Interviewer: A cysteine sits among the acidic residues of one helix in our target, a HicB-like antitoxin domain-containing protein from Candidatus Magnetobacterium casensis. The binder is an antibody Fv, numbered sequentially along each chain.

Target: MLLLKILAKQGIIAESRDYKVLMKLDGGEMREVILYPGEDGYWVVECPSLPGCVSQGKTKKEAIKNIKEAISCYIHALEEDNLPVPKEKFEVSVVVI

Starting design: VH: EVQLVESGGGLVKPGGSLKLSCAASGFTFDYYFMSWVRQTPEKRLELVAHIDAVSGSTYYPDTVKGRFTISRDNAKNTLYLQMSSLKSEDTAMYYCTRNLVGHIVFVYWGQGTTLTVSS VL: DIVMTQSHKFMSTSVGDRVSITCKASQDIGNYLAWYQQRPGQSPKLLIYSASTRNTGVPDRFTGSGSGTDFTFTISSVQAEDLAVYYCQQDYGGTATFGGGTKLEIK

Co-folded model of the target and the binder:
């Protein structure tokens, strides 16, 4: 499971409160992100379809704003380097363990 | 063409401080994670620091954590490494690098600048 | 920390030979493995990332394979310009560590 692998790397034991959010980008493209509490009271947000695209914020709203900017920069960098932009496959699942 | 040009290396006594700079050109600097990688006289390569493109989040290995600070000025297309409490073990060639998107993998490397820490 | 071990510090080969350089990780790192070439007097150059993906402009004779803990870098037909030190590097879990390097000498 991609979510479990990410959380295990960060030393977080996954519980039922981890959330999937569907984000609409400027230009209408949709991307799934996962939003969960991190250390020190911050919210961590990741875009699984773009490996390594992670951000955070003090609030959920701030974290979502920050990941939207991070996704935009990620895609622009790939395009500038003439690298393929991974497609969103809508394969993210949240499971209770 | 992507170019990374390091400067600011030199000879420093133990306990001293030095700031390295890296002038970047040929790409949209704001989009990319940037890193400092050093090569010791024994030819070992070590990641020294990296910095996120958007959030400015940083990473340091334990060997330099608390002594080194990576920073960037996106308006000037410049990457910095502030080094303090320098030790002889910090003697190396310091490279400015641009990361591969989504990886801590170093696609473009400058020519390097040498730091020597010696009494 | 994840220790990357290249068991051979030196290897000697001839032009036209096939040569393989190995790299072992101290834990499972999936495919988060890169290979670099450093020719004498030059900066390192990325050849392979994600264990087997060639960077742009890297010749077909350079290949990477493996996953988990055991990785191999192969030059299918060595050329004179392949005289260099080759480094592996893991980028698992937001960290990066390098192997000690393998110097390829051309007879």
């Amino acid at each position: 499971m991609l979510l479990l692998k990410i959380l295990a790397k960060q030393g977080i034991i996954a519980e039922s409160r981890d959330y999937k959010v569907l984000m609409k980008l400027d230009g209408g493209e949709m991307r799934e992100v996962i939003l969960y509490p991190g250390e020190d009271g911050y919210w961590v947000v990741e875009c699984p379809s773009l490996p390594g695209c992670v951000s955070q914020g003090k609030t959920k709203k701030e974290a979502i704003k920050n990941i939207k900017e991070a996704i935009s920069c990620y895609i622009h960098a790939l395009e500038e380097d003439n690298l393929p932009v991974p497609k969103e496959k809508f394969e993210v699942s949240v499971v209770v363990i | 063409e992507v170019q990374l040009v390091e400067s600011g290396g030199g000879l420093v006594k133990p306990g001293g401080s030095l700031k390295l700079s890296c002038a970047a050109s040929g790409f949209t600097f704001d989009y990319y994670f940037m890193s400092w990688v050093r090569q010791t006289p024994e030819k070992r390569l070590e990641l020294v620091a990296h910095i996120d493109a958007v959030s400015g989040s940083t990473y340091y290995p334990d060997t330099v954590k608390g002594r080194f600070t990576i920073s960037r000025d996106n308006a000037k297309n410049t990457l910095y490494l502030q080094m303090s409490s320098l030790k002889s073990e910090d003697t190396a060639m310091y490279y400015c690098t641009r990361n591969l998107v989504g990886h801590i993998v170093f696609v473009y490397w400058g020519q390097g600048t040498t730091l020597t820490v010696s009494s | 920390d994840i220790v990357m071990t290249q068991s051979h510090k030196f290897m000697s080969t001839s032009v036209g030979d096939r040569v393989s350089i190995t790299c072992k990780a101290s834990q499972d790192i999936g495919n988060y493995l890169a290979w670099y070439q450093q020719r004498p007097g030059q900066s390192p150059k990325l050849l392979i990332y994600s264990a087997s993906t060639r960077n742009t402009g890297v010749p077909d004779r350079f290949t990477g394979s493996g996953s988990g803990t055991d990785f191999t870098f192969t030059i299918s037909s060595v050329q004179a310009e392949d005289l260099a030190v080759y480094y592996c590097q893991q980028d698992y879990g937001g960290t990066a560590t390098f192997g000690g390097g393998t110097k390829l000498e051309i007879k």

Designer: All structures and binding outcomes here are computed estimates, with nothing measured.

Interviewer: The first candidate has heavy-chain F to H at position 27, T to L at 28 and Y to R at 31. What happens?

Designer: F27 grazes target E80, T28 hydrogen-bonds to it, and Y31 lies against target H76, A77 and E80. The modelled interaction gets much weaker, with no reliable pose. Losing both a hydroxyl and a packing ring may be responsible.

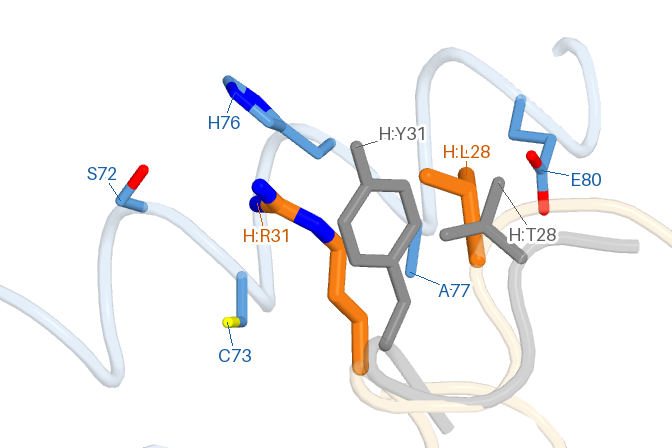
Heavy-chain Y to R at 31 and T to L at 28 near target H76, A77 and E80, with old side chains gray, new ones orange and the target blue. Each close-up shows one of several predicted models, with close polar atoms joined by dashes; a bond that most other predictions lack is treated as absent in the text.

Interviewer: And heavy-chain Y to H at position 31 alone?

Designer: That isolates the ring lying on the target helix. The modelled interaction weakens sharply, and the antibody's placement becomes uncertain. Histidine, smaller and more polar, probably covers this surface less well.

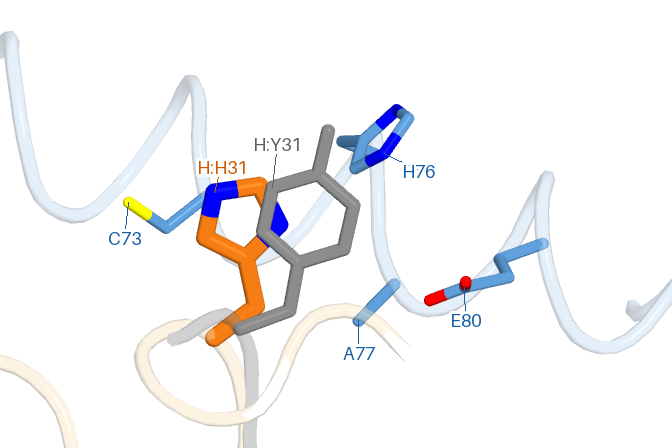
Heavy-chain Y to H at 31 beside target C73, H76, A77 and E80.

Interviewer: What about heavy-chain T to K at position 28 and S to K at 57?

Designer: T28 bonds to target E80, while S57 brushes target Q56. The result is a far weaker modelled interaction without a dependable pose. Positive charge near an acid apparently doesn't make up for what is removed.

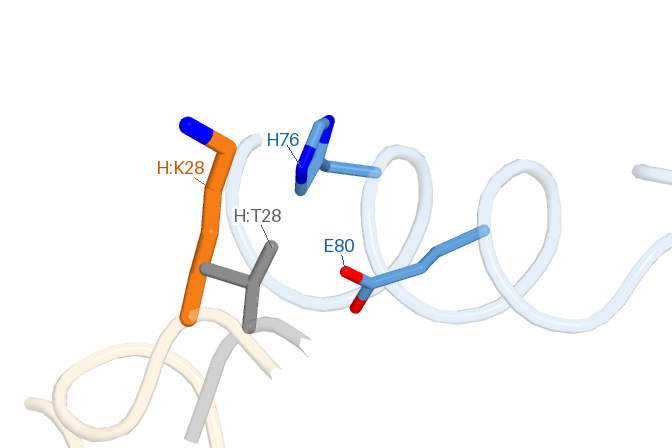
Heavy-chain T to K at 28 near target H76 and E80.

Interviewer: Heavy-chain Y to V at position 31 with Y to N at 32?

Designer: Beside Y31's packing, Y32 rests on target A77, E80 and D81, hydrogen-bonding to both acids and the A77 backbone. The modelled interaction gets much weaker. No clear pose emerges, plausibly because short side chains cannot reach as the rings do.

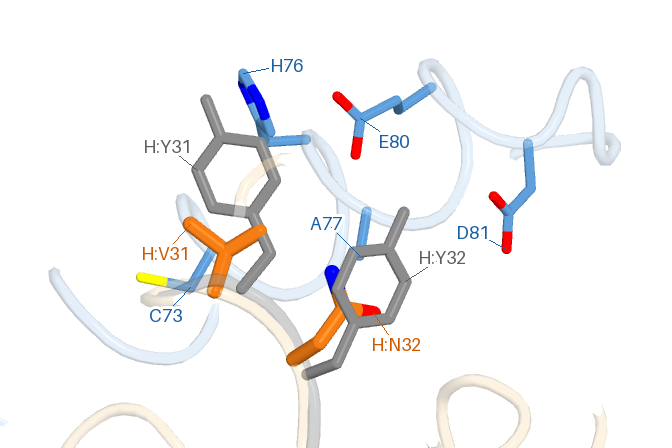
Heavy-chain Y to V at 31 and Y to N at 32 by target A77, E80 and D81.

Interviewer: Take heavy-chain R to K at position 98, V to Y at 101 and G to V at 102.

Designer: R98 forms a salt bridge with target D81, V101 nestles against target Y74, A77 and L78, and G102 skims target P51, G52 and Y74. The modelled interaction weakens greatly, leaving no trustworthy pose. The charge is kept, so lysine's geometry or the loop's added bulk may be the trouble.

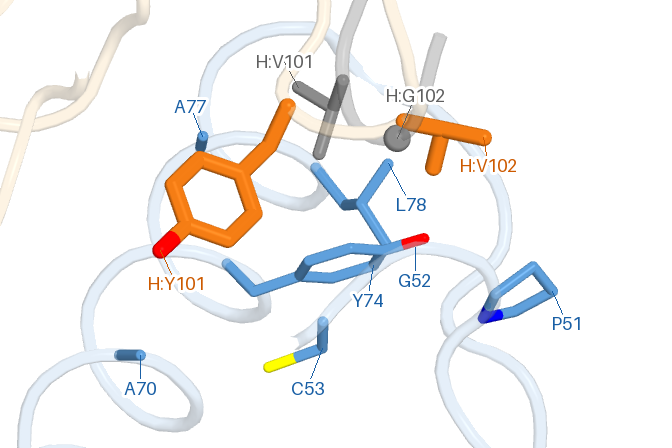
Heavy-chain V to Y at 101 and G to V at 102 near target P51, G52 and Y74.

Interviewer: And heavy-chain Y to K at position 32, R to Y at 98 and V to L at 101?

Designer: Y32 and R98 both hold target D81, and V101 meets the patch around target L78. Again the modelled interaction is far weaker and the pose unresolved. Replacing both partners of D81 is a likely cause.

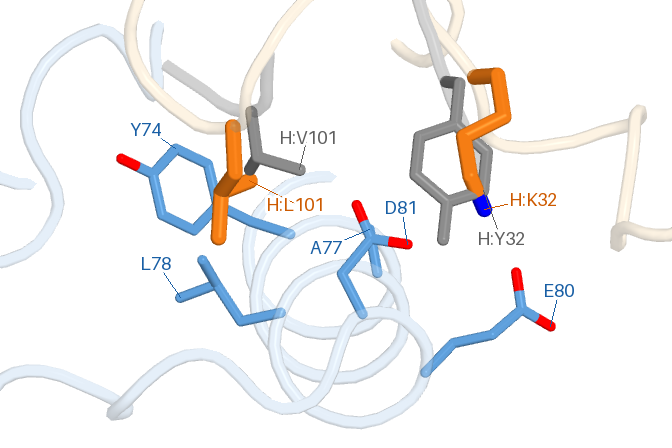
Heavy-chain V to L at 101 and Y to K at 32 near target L78, E80 and D81.

Interviewer: What of heavy-chain G to L at position 56 and V to T at 101?

Designer: G56 has no lasting contact, and V101 touches target Y74, A77 and L78. The modelled interaction gets stronger, making this the running best. T101, similar to valine in shape, keeps those neighbours, L56 finds no steady partner, and heavy-chain Y32 stops packing against target D81. These contacts don't explain the gain.

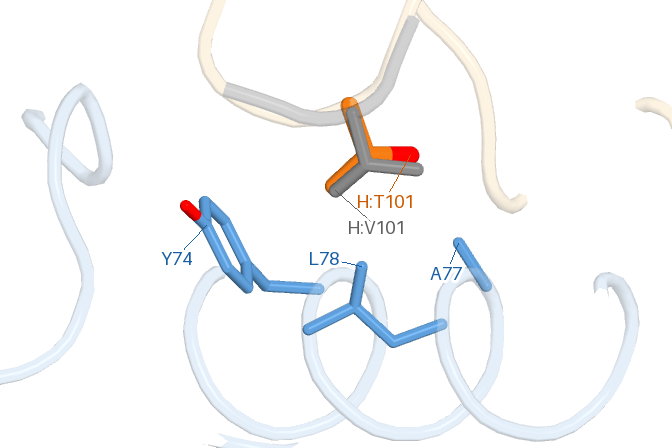
Heavy-chain V to T at 101 beside target Y74, A77 and L78.

Interviewer: Next, heavy-chain S to L at position 57?

Designer: In the running best, S57 hydrogen-bonds to target Q56. The modelled interaction strengthens, and the edit is kept. L57 lies against V54 and Q56 on a target strand, where burying nonpolar surface may outweigh the lost bond. Heavy-chain L56 now meets target N66, and Y32 regains its packing. Heavy-chain Y31 and V54 slip off target C73, the latter also leaving target A70.

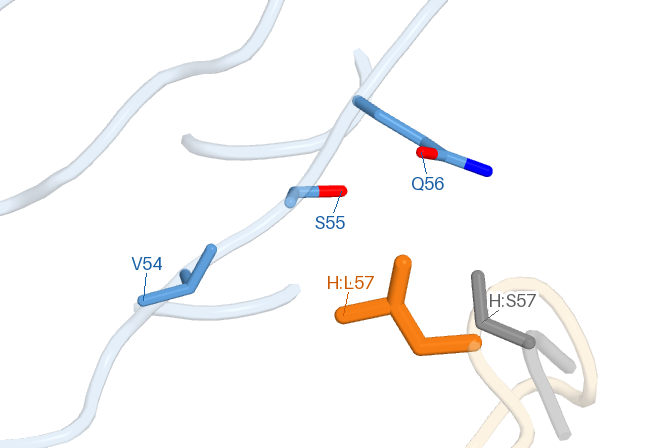
Heavy-chain S to L at 57 beside target V54, S55 and Q56.

Interviewer: How about heavy-chain F to W at position 27 and T to V at 28?

Designer: F27 grazes target E80, which T28 holds through backbone and side chain. The modelled interaction becomes much weaker. W27 still only grazes, V28 packs there but keeps just the backbone bond, and heavy-chain Y31 trades target E80 for C73. Valine's missing hydroxyl is the suspect, though tryptophan's bulk could contribute.

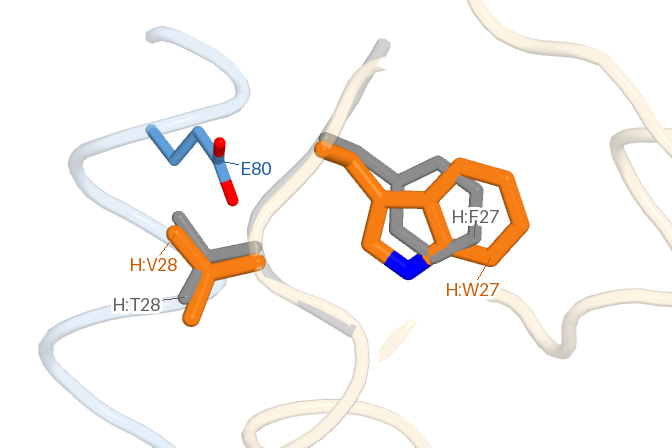
Heavy-chain T to V at 28 and F to W at 27 by target E80.

Interviewer: Heavy-chain V to I at position 54?

Designer: That valine leans on target E69. The modelled interaction is essentially unchanged, so the running best stands. Isoleucine touches the same residue, its extra carbon seemingly adding little.

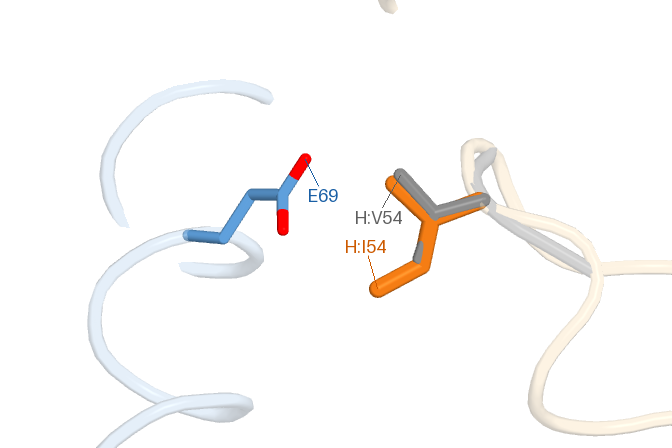
Heavy-chain V to I at 54 beside target E69.

Interviewer: Consider heavy-chain D to K at position 30, L to G at 56 and L to S at 57.

Designer: D30 brushes target C73. L56 touches target N66 and makes a backbone bond to Q56, while L57 covers target V54 and Q56. The modelled interaction gets weaker. The pose shifts, with heavy-chain Y31 and V54 returning to target C73 and packing lost at target E80 and D81. K30 remains peripheral, G56 loses contact and S57 scarcely reaches target Q56, suggesting the leucines help seat the antibody.

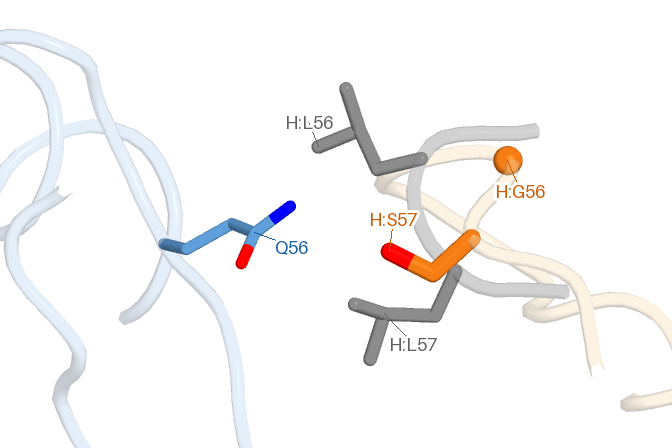
Heavy-chain L to S at 57 and L to G at 56 near target Q56.

Interviewer: And heavy-chain Y to W at position 31, L to H at 56 and T to Y at 101?

Designer: Y31 covers target H76, A77 and E80, L56 meets target Q56 and N66, and T101 sits against target Y74, A77 and L78. The modelled interaction weakens greatly. Yet W31 adds target C73, and Y101 reaches target L83 and hydrogen-bonds to Y74 and D81. H56 disengages, and heavy-chain Y32 loses its packing on target D81. The larger rings may gain contacts by disturbing better ones.

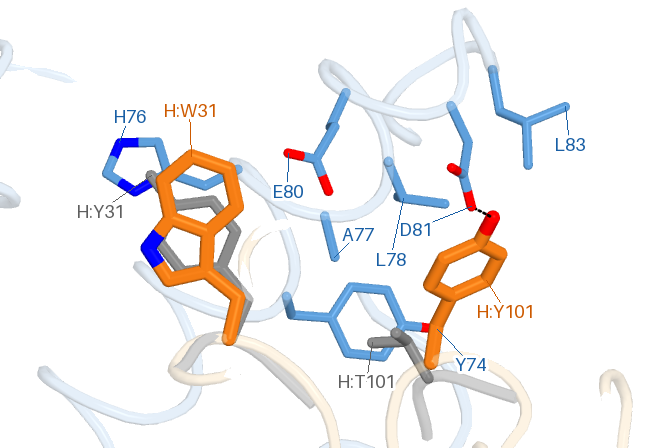
Heavy-chain T to Y at 101 and Y to W at 31 among target Y74, H76, D81 and L83.

Interviewer: What follows heavy-chain T to N at position 28, Y to D at 32 and R to F at 98?

Designer: The originals supply the polar bonds to target E80 and D81. A much weaker modelled interaction follows, with no settled pose. The salt bridge is no longer possible, and the new aspartate probably repels those acids.

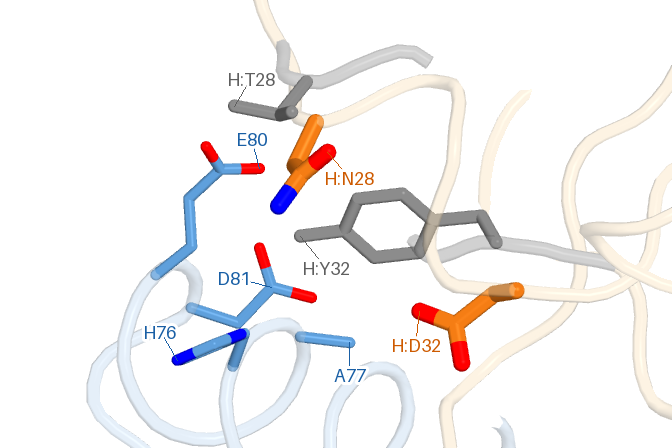
Heavy-chain Y to D at 32 and T to N at 28 near target E80 and D81.

Interviewer: Heavy-chain Y to F at positions 31 and 32, with R to Q at 98?

Designer: Both tyrosines lie on the target helix, with Y32 and R98 bonding to its acids. The modelled interaction gets far weaker, and the pose is uncertain. Rings alone seem insufficient when the hydroxyls and the charge go together.

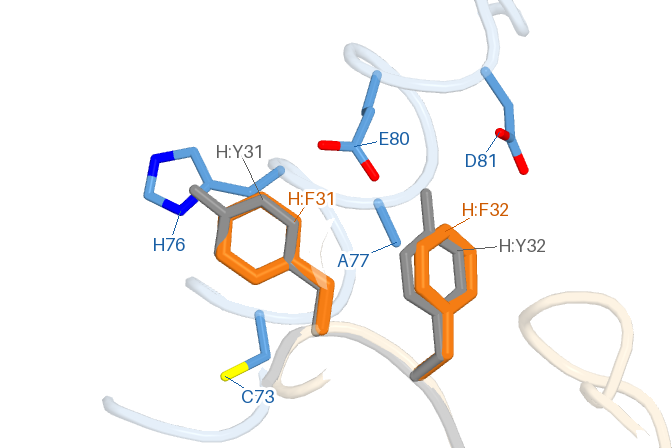
Heavy-chain Y to F at 31 and 32 near target H76, A77, E80 and D81.

Interviewer: Now heavy-chain D to K at position 30, V to I at 54 and S to G at 55?

Designer: D30 grazes target C73, the valine touches target E69, and the serine has no regular partner. The modelled interaction gets stronger, and all three edits enter the running best. Their contacts stay the same, while heavy-chain Y31 exchanges target E80 for C73. Isoleucine alone makes little difference, so perhaps lysine suits the acidic surface or glycine relaxes the loop. The contacts cannot say.

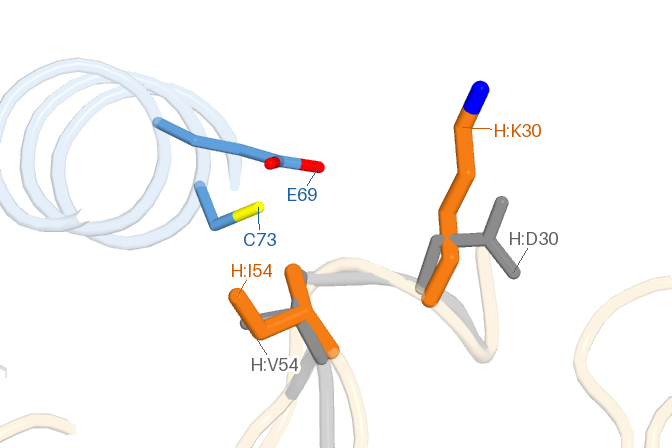
Heavy-chain V to I at 54 and D to K at 30 near target E69 and C73.

Interviewer: What does heavy-chain I to L at position 104 do?

Designer: I104 makes no consistent target contact. The modelled interaction holds about level, and the edit is dropped. Leucine makes none either, which probably explains it.

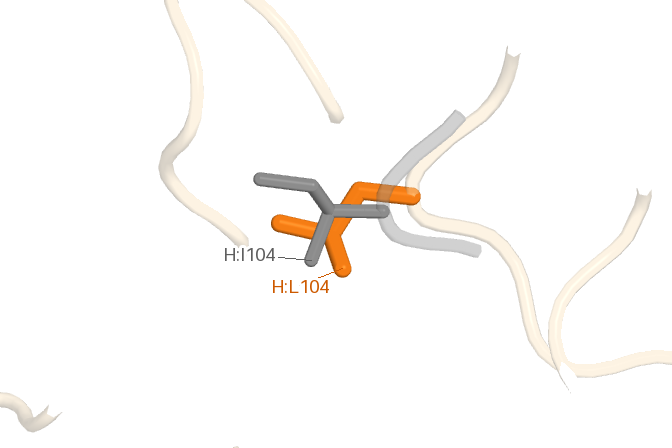
Heavy-chain I to L at 104, with no target residue close enough to draw.

Interviewer: And heavy-chain Y to H at position 31 and L to G at 57, with light-chain G to V at 93?

Designer: Y31 covers target C73, H76 and A77, L57 covers target V54 and Q56, and light-chain G93 has no steady contact. The modelled interaction is weaker. H31 keeps the same neighbours, while G57 and light-chain V93 engage nothing. Lost strand packing is a plausible cause, but histidine, harmful alone in the starting design, may share the blame.

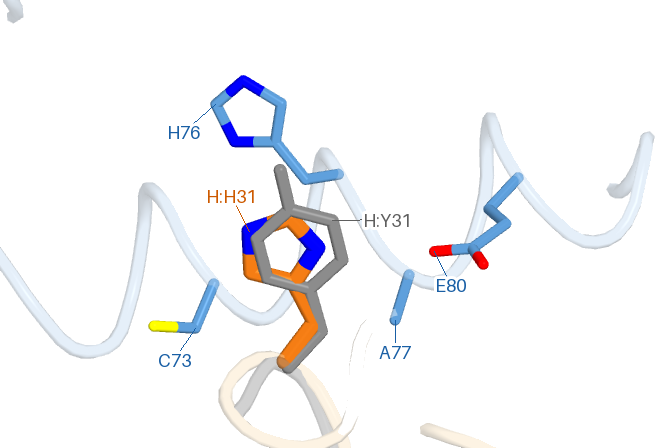
Heavy-chain Y to H at 31 against target C73, H76, A77 and E80.

Interviewer: Which design comes out best overall?

Designer: The one carrying heavy-chain K30, I54, G55, L56, L57 and T101. Its modelled interaction is much stronger than the starting design's, and its interface is confidently predicted.

Final design: VH: EVQLVESGGGLVKPGGSLKLSCAASGFTFKYYFMSWVRQTPEKRLELVAHIDAIGLLTYYPDTVKGRFTISRDNAKNTLYLQMSSLKSEDTAMYYCTRNLTGHIVFVYWGQGTTLTVSS VL: DIVMTQSHKFMSTSVGDRVSITCKASQDIGNYLAWYQQRPGQSPKLLIYSASTRNTGVPDRFTGSGSGTDFTFTISSVQAEDLAVYYCQQDYGGTATFGGGTKLEIK

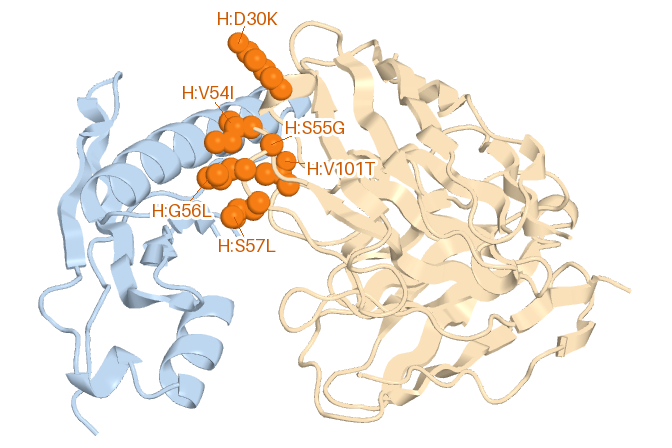
The final complex, with the target pale blue, the binder pale orange and side chains differing from the start as orange spheres.

Interviewer: So what does this target want from a binder?

Designer: The predictions favor polar partners for target E80 and D81: hydroxyls from heavy-chain T28 and Y32, and a salt bridge from R98, although these are only ever edited alongside other positions. They favor tyrosine at heavy-chain 31 over target C73, H76 and A77, and a compact branched residue at heavy-chain 101 against target Y74, A77 and L78. Aliphatic side chains complete the interface, with valine or isoleucine at heavy-chain 54 on target E69, and leucines at heavy-chain 56 and 57 on target N66, Q56 and V54. Of those leucines, only L57 shows a benefit on its own.

They argue against stripping the acids of their partners, shrinking the tyrosines, enlarging heavy-chain 101 or giving up the packing on the target strand.